The target is an OsmC-like protein from Alphaproteobacteria.

Target sequence: MVKPPPTPDIPPSLGGKRALDFVVAQAKADPSAVRTLRCRTVAQGRLSQLNYIRDLPPQPVMEDEPEGILGEAAAPNASEALLAALGSCLSIGIHANALARGIPIRSLELSVEADINMTSVWGAGDLHPKTIGFESIRVAVSIDADASRKVLAAMIKHTVLWSPVANTLHNPVHLDVGLTPATPAVPAAA

Starting binder: SKETYLDAVFRLANKYPESFEKIADFFWEMPSDDDEEEIAAAKELLALLDKGIPIDEAIEIVRKNR

Backbone model:
Amino acid sequence: MVKPPPTPDIPPSLGGKRALDFVVAQAKADPSAVRTLRCRTVAQGRLSQLNYIRDLPPQPVMEDEPEGILGEAAAPNASEALLAALGSCLSIGIHANALARGIPIRSLELSVEADINMTSVWGAGDLHPKTIGFESIRVAVSIDADASRKVLAAMIKHTVLWSPVANTLHNPVHLDVGLTPATPAVPAAA
Amino acid sequence: SKETYLDAVFRLANKYPESFEKIADFFWEMPSDDDEEEIAAAKELLALLDKGIPIDEAIEIVRKNR
């Protein structure tokens, strides 16, 4: 007798359709409103960082040590964290769109893959034939829901078009990286 | 790499951002299981908008051709 695989947990509710409709109406009432999202990244040494977002527990991001074997780090690397952000954004968007359309979802799983040239990771080699960054990103959606496969495919495509993370990855975004001013030295205690 | 529907639709939507919601709803309202058909529709819609045809009229032209 074969044990069935565990059923994935149902993703979190967005507070029902009425709550979603209210949030959408509020957003449309002020289409120029902007919200700043913040993350403070603090290096810990040995290619490890902690990411502080609001008052949440900090999230580790780590690269393998140069002398280690790939995949030994105890936390995702930065590129993997980006894939997780994309998968999470799309999962949330699919649920929101399904809720808005009255489509019950029984299960949802996204497989997110990307190709990256390893010499680019360490800033080595020429830029041909490689690019710096992901050469491609692939998202496979496994969904069990009360709609035809044609409707589900359309819903997924609609989700991607409105996804902030997908848009950030697909479209150019202004990126401003700068060195902060020097902090004045603190006098030694007498 | 091979153009995806996302490449074609984003190109259309980014060029006509004032029409983004109508473009997105158009593809939702005309679901297809053939990505090449959706890519062709996006290119046709883009060509009509480039000619100065208003978004609502352009959508109806493309819908009529499907």
């Amino acid at each position: 007798m074969v044990k069935p695989p565990p059923t994935p947990d149902i993703p979190p509710s967005l507070g029902g359709k009425r709550a979603l409709d209210f949030v959408v109406a509020q957003a449309k009432a002020d289409p120029s409103a902007v919200r700043t999202l913040r993350c403070r990244t603090v290096a810990q040494g040995r290619l490890s960082q902690l990411n502080y977002i609001r008052d949440l527990p900090p999230q580790p991001v780590m690269e393998d040590e140069p002398e280690g074997i790939l995949g030994e780090a105890a936390a995702p690397n930065a590129s993997e964290a980006l894939l997780a952000a994309l998968g999470s954004c799309l999962s949330i968007g699919i649920h929101a769109n399904a809720l808005a359309r009255g489509i019950p979802i029984r299960s949802l799983e996204l497989s997110v893959e990307a190709d990256i040239n390893m010499t680019s990771v360490w800033g080595a080699g020429d830029l041909h034939p490689k690019t710096i960054g992901f050469e491609s990103i692939r998202v496979a959606v496994s969904i069990d829901a009360d709609a035809s496969r044609k409707v589900l495919a359309a819903m997924i495509k609609h989700t991607v078009l409105w996804s902030p993370v997908a848009n950030t990855l697909h479209n150019p975004v202004h990126l401003d990286v700068g060195l902060t001013p020097a902090t004045p030295a603190v006098p030694a205690a007498a | 790499s091979k153009e995806t529907y996302l490449d074609a639709v984003f190109r259309l939507a980014n060029k006509y951002p004032e029409s983004f919601e109508k473009i997105a709803d158009f593809f939702w309202e005309m679901p297809s299981d053939d990505d090449e058909e959706e890519i062709a529709a996006a290119k046709e819609l883009l060509a009509l908008l480039d000619k100065g045809i208003p978004i609502d009229e352009a959508i109806e032209i493309v819908r009529k051709n499907r």

None of these binders was made or tested; all structures and binding effects are predictions.

## Variant 1

The starting binder, the first parent, receives F to K at position 20, W to Y at 28 and P to Y at 31. On the target, F20 touches L161 and W162; W28 touches R101, V151, A154 and M155; and P31 touches K150. Following these replacements, the binder is predicted to bind more tightly and becomes the parent.

K20 hydrogen-bonds to target N167 and the L161 backbone, Y28 hydrogen-bonds to target R101, and Y31 lies along target K150, A153, A154 and K157. The added bonds and broader packing probably share the credit.

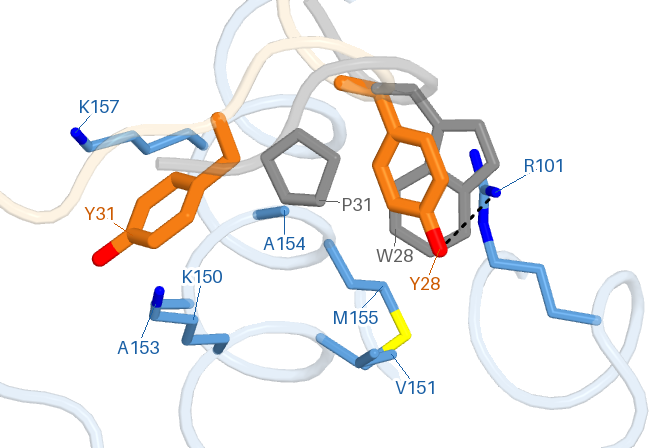
W to Y at 28 and P to Y at 31 near target R101, K150 and A154, with old side chains gray, new ones orange and target residues blue. Here and below, any dashes link polar atoms that lie close in one sampled model; the text counts only contacts that most of the models share.

## Variant 2

The replacements are Y to W at position 5, which touches target K157, and L to F at 6, which touches target V160. Introducing them raises predicted affinity, and both are carried forward.

W5 additionally reaches target L161, and F6 reaches target K157. The extra packing may outweigh the loss of binder E38's salt bridge to K157.

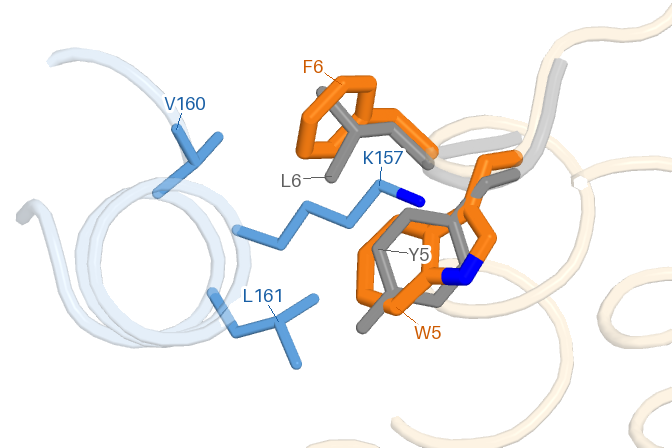
Y to W at 5 and L to F at 6, with target K157, V160 and L161.

## Variant 3

This variant carries V to I at position 9, which rests on target L161, and D to E at 33, which grazes target K150. With these introduced, predicted affinity falls sharply, so the parent stays.

The contacts are essentially unchanged and do not explain the drop.

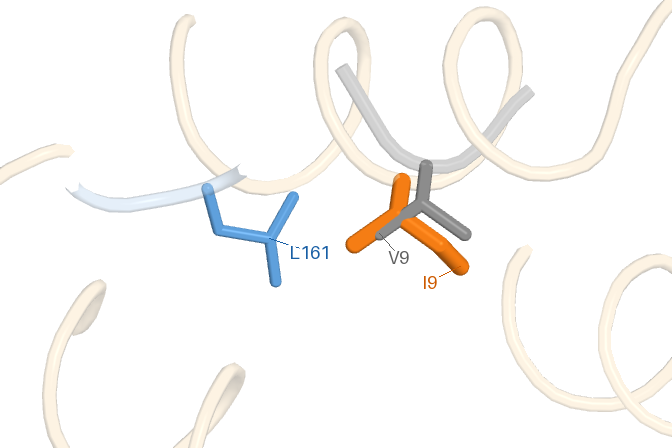
V to I at 9, with target L161.

## Variant 4

Y to F at position 28 accompanies D to A at 35. Y28 hydrogen-bonds to target R101, and D35 forms a salt bridge with target K157. The binder bearing this pair is expected to stick less well than the parent and is set aside.

F28 keeps the packing but lacks the bonding hydroxyl, and A35 loses contact. Binder E38 takes over the bridge, perhaps compensating in part.

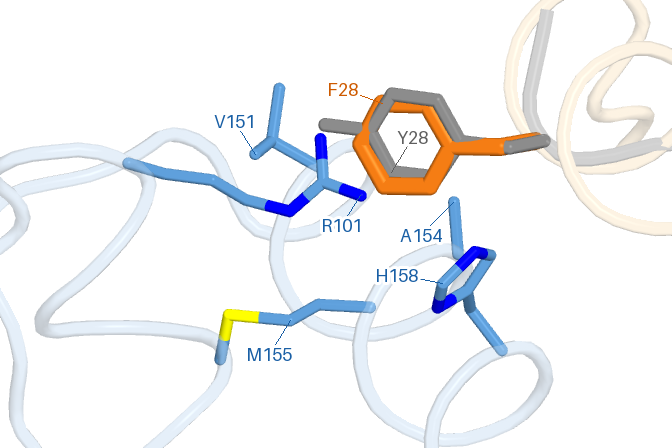
Y to F at 28, with target R101, A154, M155 and H158.

## Variant 5

The replacements are D to S at position 7, A to H at 24 and Y to K at 31. On the target, D7 hydrogen-bonds to H170, A24 touches W162, and Y31 spans K150, A153, A154 and K157. Modelled affinity drops steeply, and the parent is retained.

No reliable complex emerges. Crowding at 24, or repulsion between K31 and the target's lysines, could be responsible.

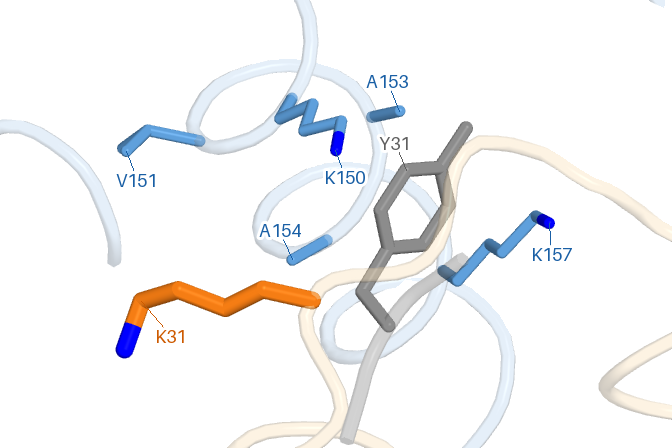
Y to K at 31, with target K150, A153, A154 and K157.

## Variant 6

The binder receives F to Y at position 6, F to L at 10 and A to V at 24. On the target, F6 touches K157 and V160; F10 touches V160, L161, N167 and H170; and A24 touches W162. It is predicted to bind far less tightly and is dropped.

Its placement is uncertain, so the cause is unresolved, although leucine may cover less surface than the F10 ring.

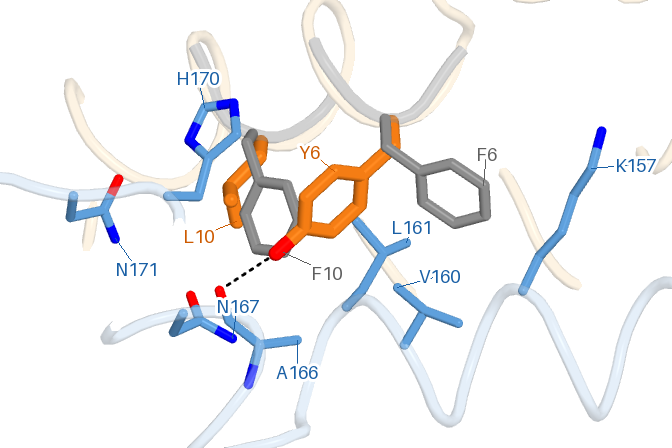
F to Y at 6 and F to L at 10, with target V160, L161, N167 and H170.

## Variant 7

Here the replacements are N to S at position 14, Y to W at 28 and Y to I at 31. On the target, N14 hydrogen-bonds to N171, Y28 hydrogen-bonds to R101, and Y31 covers K150, A153, A154 and K157. Introducing them greatly lowers predicted affinity, leaving the parent in place.

S14 keeps its bond, but W28 makes none to R101 and I31 reaches only K150. Losing the two tyrosines is the likelier cause.

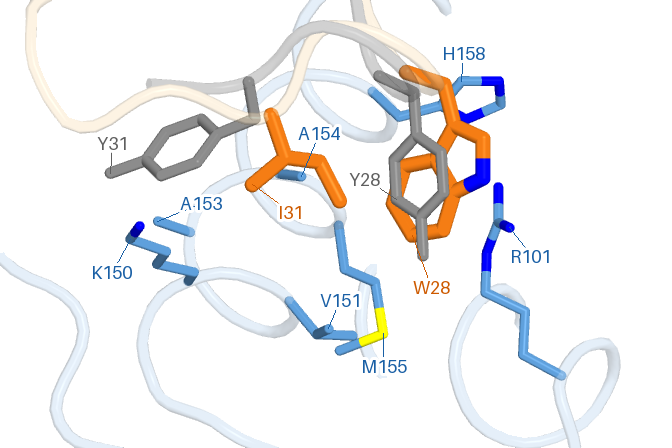
Y to W at 28 and Y to I at 31, with target R101, K150 and A154.

## Variant 8

F to L at position 6 joins K to I at 20 and D to N at 35. On the target, F6 touches K157 and V160, K20 hydrogen-bonds to L161 and N167, and D35 pairs with K157. With these introduced, computed affinity falls substantially, and none is kept.

The binder cannot be positioned with confidence. Isoleucine cannot make lysine's side-chain bonds and asparagine lacks aspartate's charge, so several losses may combine.

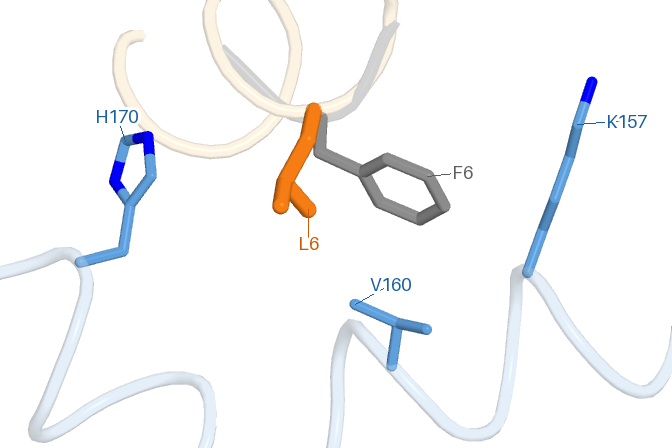
F to L at 6, with target K157, V160 and H170.

## Variant 9

The replacements are W to Y at position 5, S to N at 19 and A to M at 41. W5 touches target K157 and L161, while S19 and A41 make no lasting target contact. This binder is expected to stick better than the parent and replaces it.

Y5 touches only K157, binder E38 regains its bridge to that lysine, and N19 and M41 stay off the target. The bridge or indirect effects may account for the gain. Tryptophan at 5 appears dispensable, pointing to F6 as the useful part of variant 2.

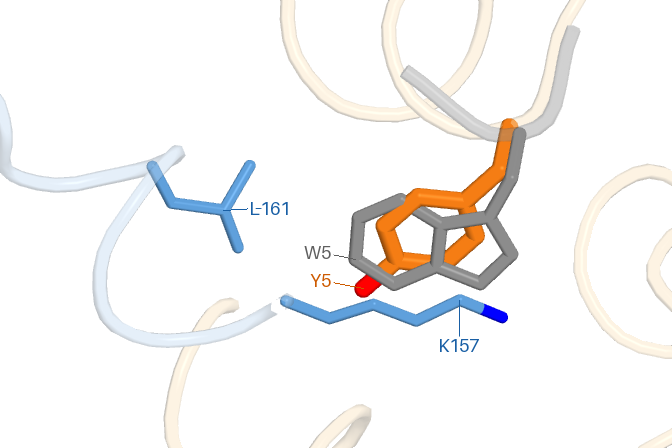
W to Y at 5, with target K157 and L161.

## Variant 10

This variant combines E to A at position 21, A to E at 24 and D to R at 35. On the target, E21 pairs with K28 and touches W162, A24 touches W162 and bonds through its backbone to H158, and D35 pairs with K157. Predicted affinity declines sharply, and the parent stands.

E24 hydrogen-bonds to H158 and W162, but A21 and R35 lose contact. Binder V9 also leaves target L161, while binder K20 and Y28 lose their bonds to target L161 and R101. The new bonds apparently cannot offset these losses.

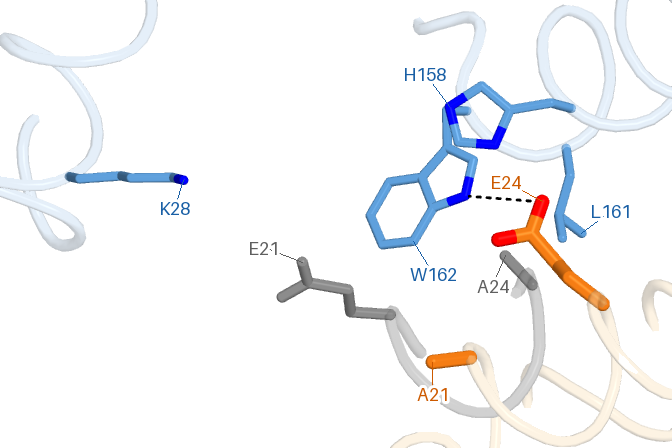
E to A at 21 and A to E at 24, with target K28, H158 and W162.

## Variant 11

The replacements are A to Q at position 24, which contacts target H158 and W162, and Y to F at 31, which covers target K150, A153, A154 and K157. Following them, the binder is predicted to bind much less tightly, so neither is kept.

Q24 touches target H158, L161 and W162, but F31 retains only K150 and A153. Binder E21 loses target K28, and binder Y28 loses target M155. The larger residue at 24 may unseat its helix, and the hydroxyl at 31 may also matter.

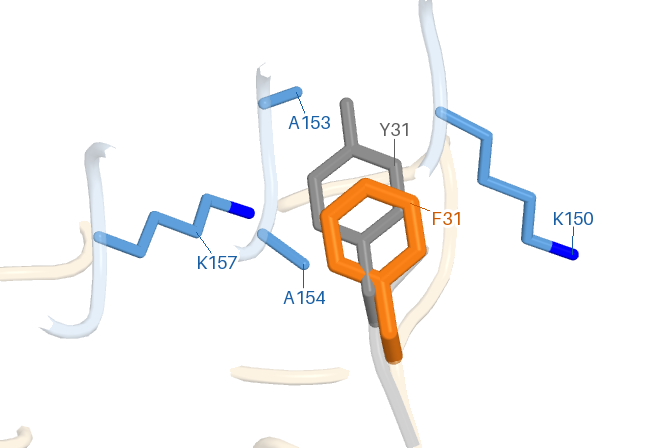
Y to F at 31, with target K150, A153, A154 and K157.

## Variant 12

The binder receives A to V at position 24, Y to F at 28 and I to L at 59. A24 contacts target H158 and W162, Y28 contacts target R101, A154 and M155, and I59 has no steady target partner. Introducing these lowers predicted affinity considerably, and the parent remains.

The binder shifts, V24 and F28 lose contact, and binder E21's salt bridge breaks. Since F28 stays seated in variant 4, the branched valine is the likelier source of displacement.

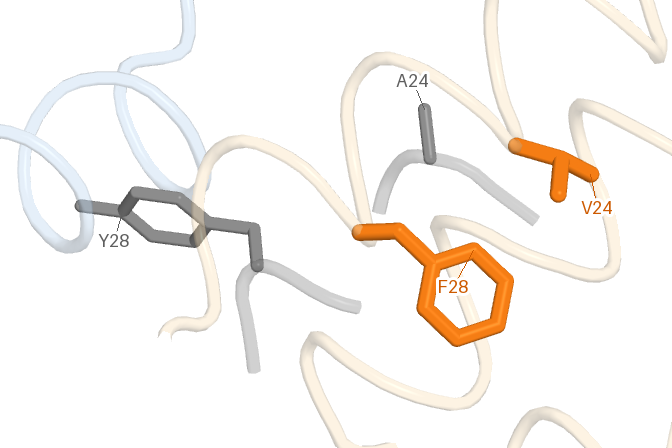
Y to F at 28 and A to V at 24, with the old binder overlaid on the new pose and no target residue near enough to draw.

## Variant 13

D to E at position 25 accompanies Y to P at 31. D25 only brushes target H158, while Y31 covers target K150, A153, A154 and K157. With these introduced, modelled affinity falls steeply, and the variant is discarded.

E25 hydrogen-bonds to H158, but P31 touches only K150. The lost ring packing probably outweighs the new bond.

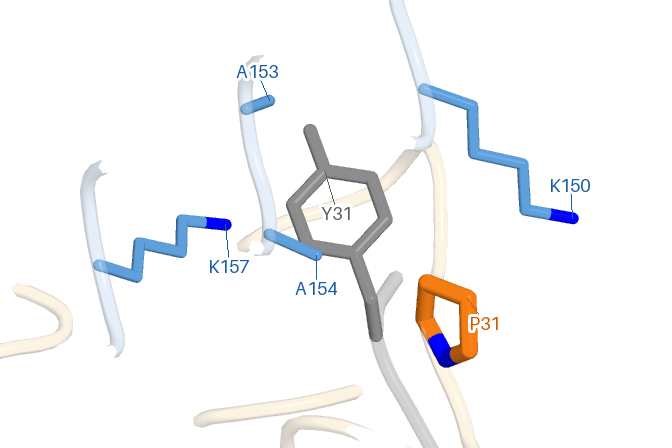
Y to P at 31, with target K150, A153, A154 and K157.

## Variant 14

The replacements are F to M at position 6, D to P at 25 and E to Y at 38. On the target, F6 touches K157 and V160, D25 grazes H158, and E38 pairs with K157. This binder is expected to stick far less well than the parent, which is kept.

No dependable binding arrangement is found. Proline may distort the second helix, compounding the loss of a ring and a charge.

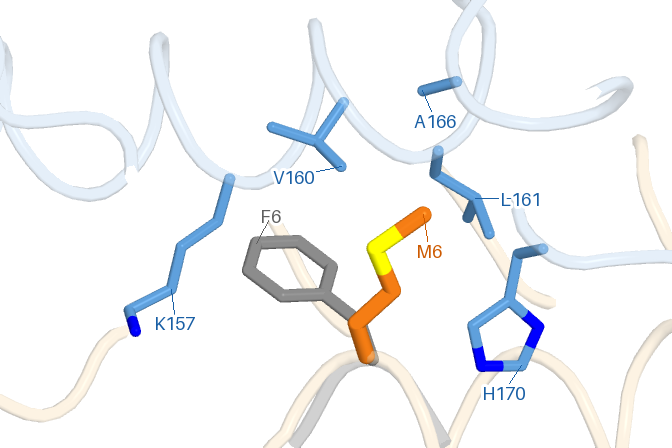
F to M at 6, with target K157 and V160.

## Variant 15

This variant has F to L at position 6, which touches target K157 and V160, and E to S at 38, which pairs with K157. Its predicted affinity drops markedly, so the parent is unchanged.

L6 retains only V160, and S38 loses contact. Variant 2 improves despite losing the E38 bridge, which suggests that the missing ring matters more.

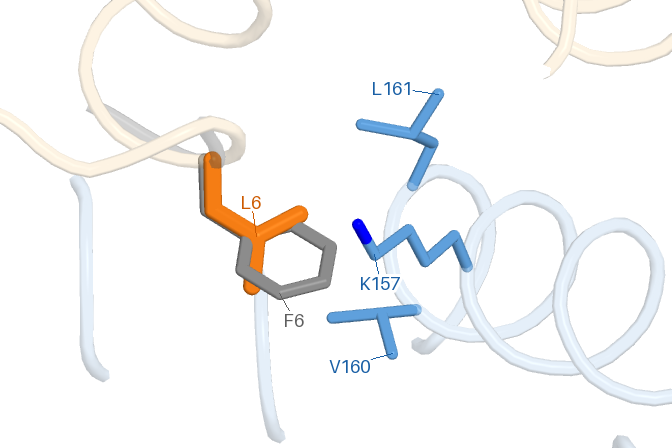
F to L at 6, with target K157, V160 and L161.

## Variant 16

The replacements are F to V at position 6, which touches target K157 and V160, and D to T at 25, which skims target H158. Following them, the binder is predicted to bind far less tightly and is not retained.

V6 reaches only V160, and T25 makes no steady contact. As with leucine, the smaller side chain probably leaves too much surface uncovered.

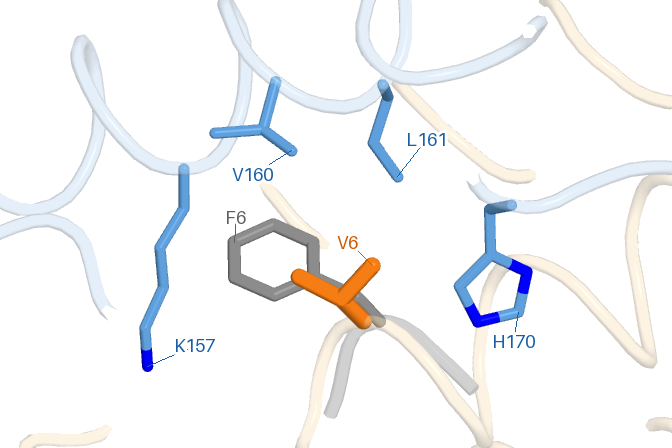
F to V at 6, with target K157, V160 and L161.

## Final design and target preferences

Variant 9 is the best design, with a confidently modelled interface and far stronger predicted binding than the start. It carries L to F at position 6, S to N at 19, F to K at 20, W to Y at 28, P to Y at 31 and A to M at 41.

Final binder: SKETYFDAVFRLANKYPENKEKIADFFYEMYSDDDEEEIAMAKELLALLDKGIPIDEAIEIVRKNR

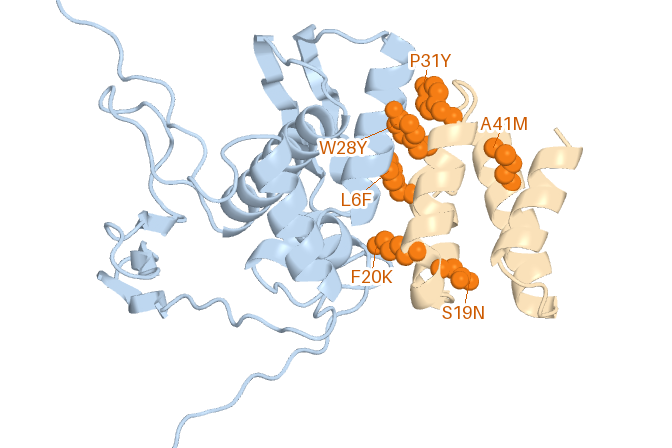
The final complex, with the target pale blue, the binder pale orange and side chains that differ from the start as orange spheres.

The predictions favor a binder that covers the target's K150 to W162 stretch with aromatic rings: Y5 and F6 at K157, F6 and F10 at V160, F10 with the smaller V9 at L161, Y28 at A154 and M155, and Y31 from K150 to K157. Position 24 appears to need a small alanine against target H158 and W162.

Around this core, they favor hydrogen bonds from binder Y28 to target R101, K20 to target N167 and the L161 backbone, D7 to target H170, and N14 to target N171. Acidic residues suit the target's lysines, with binder E21 at K28 and binder D35 and E38 at K157.

Because every replacement was tried in combination, individual roles remain inferences. The predictions disfavor exchanging F6, Y28 or Y31, even for similar rings, as well as enlarging position 24, placing proline in the second helix, or setting positive charges opposite the target's lysines.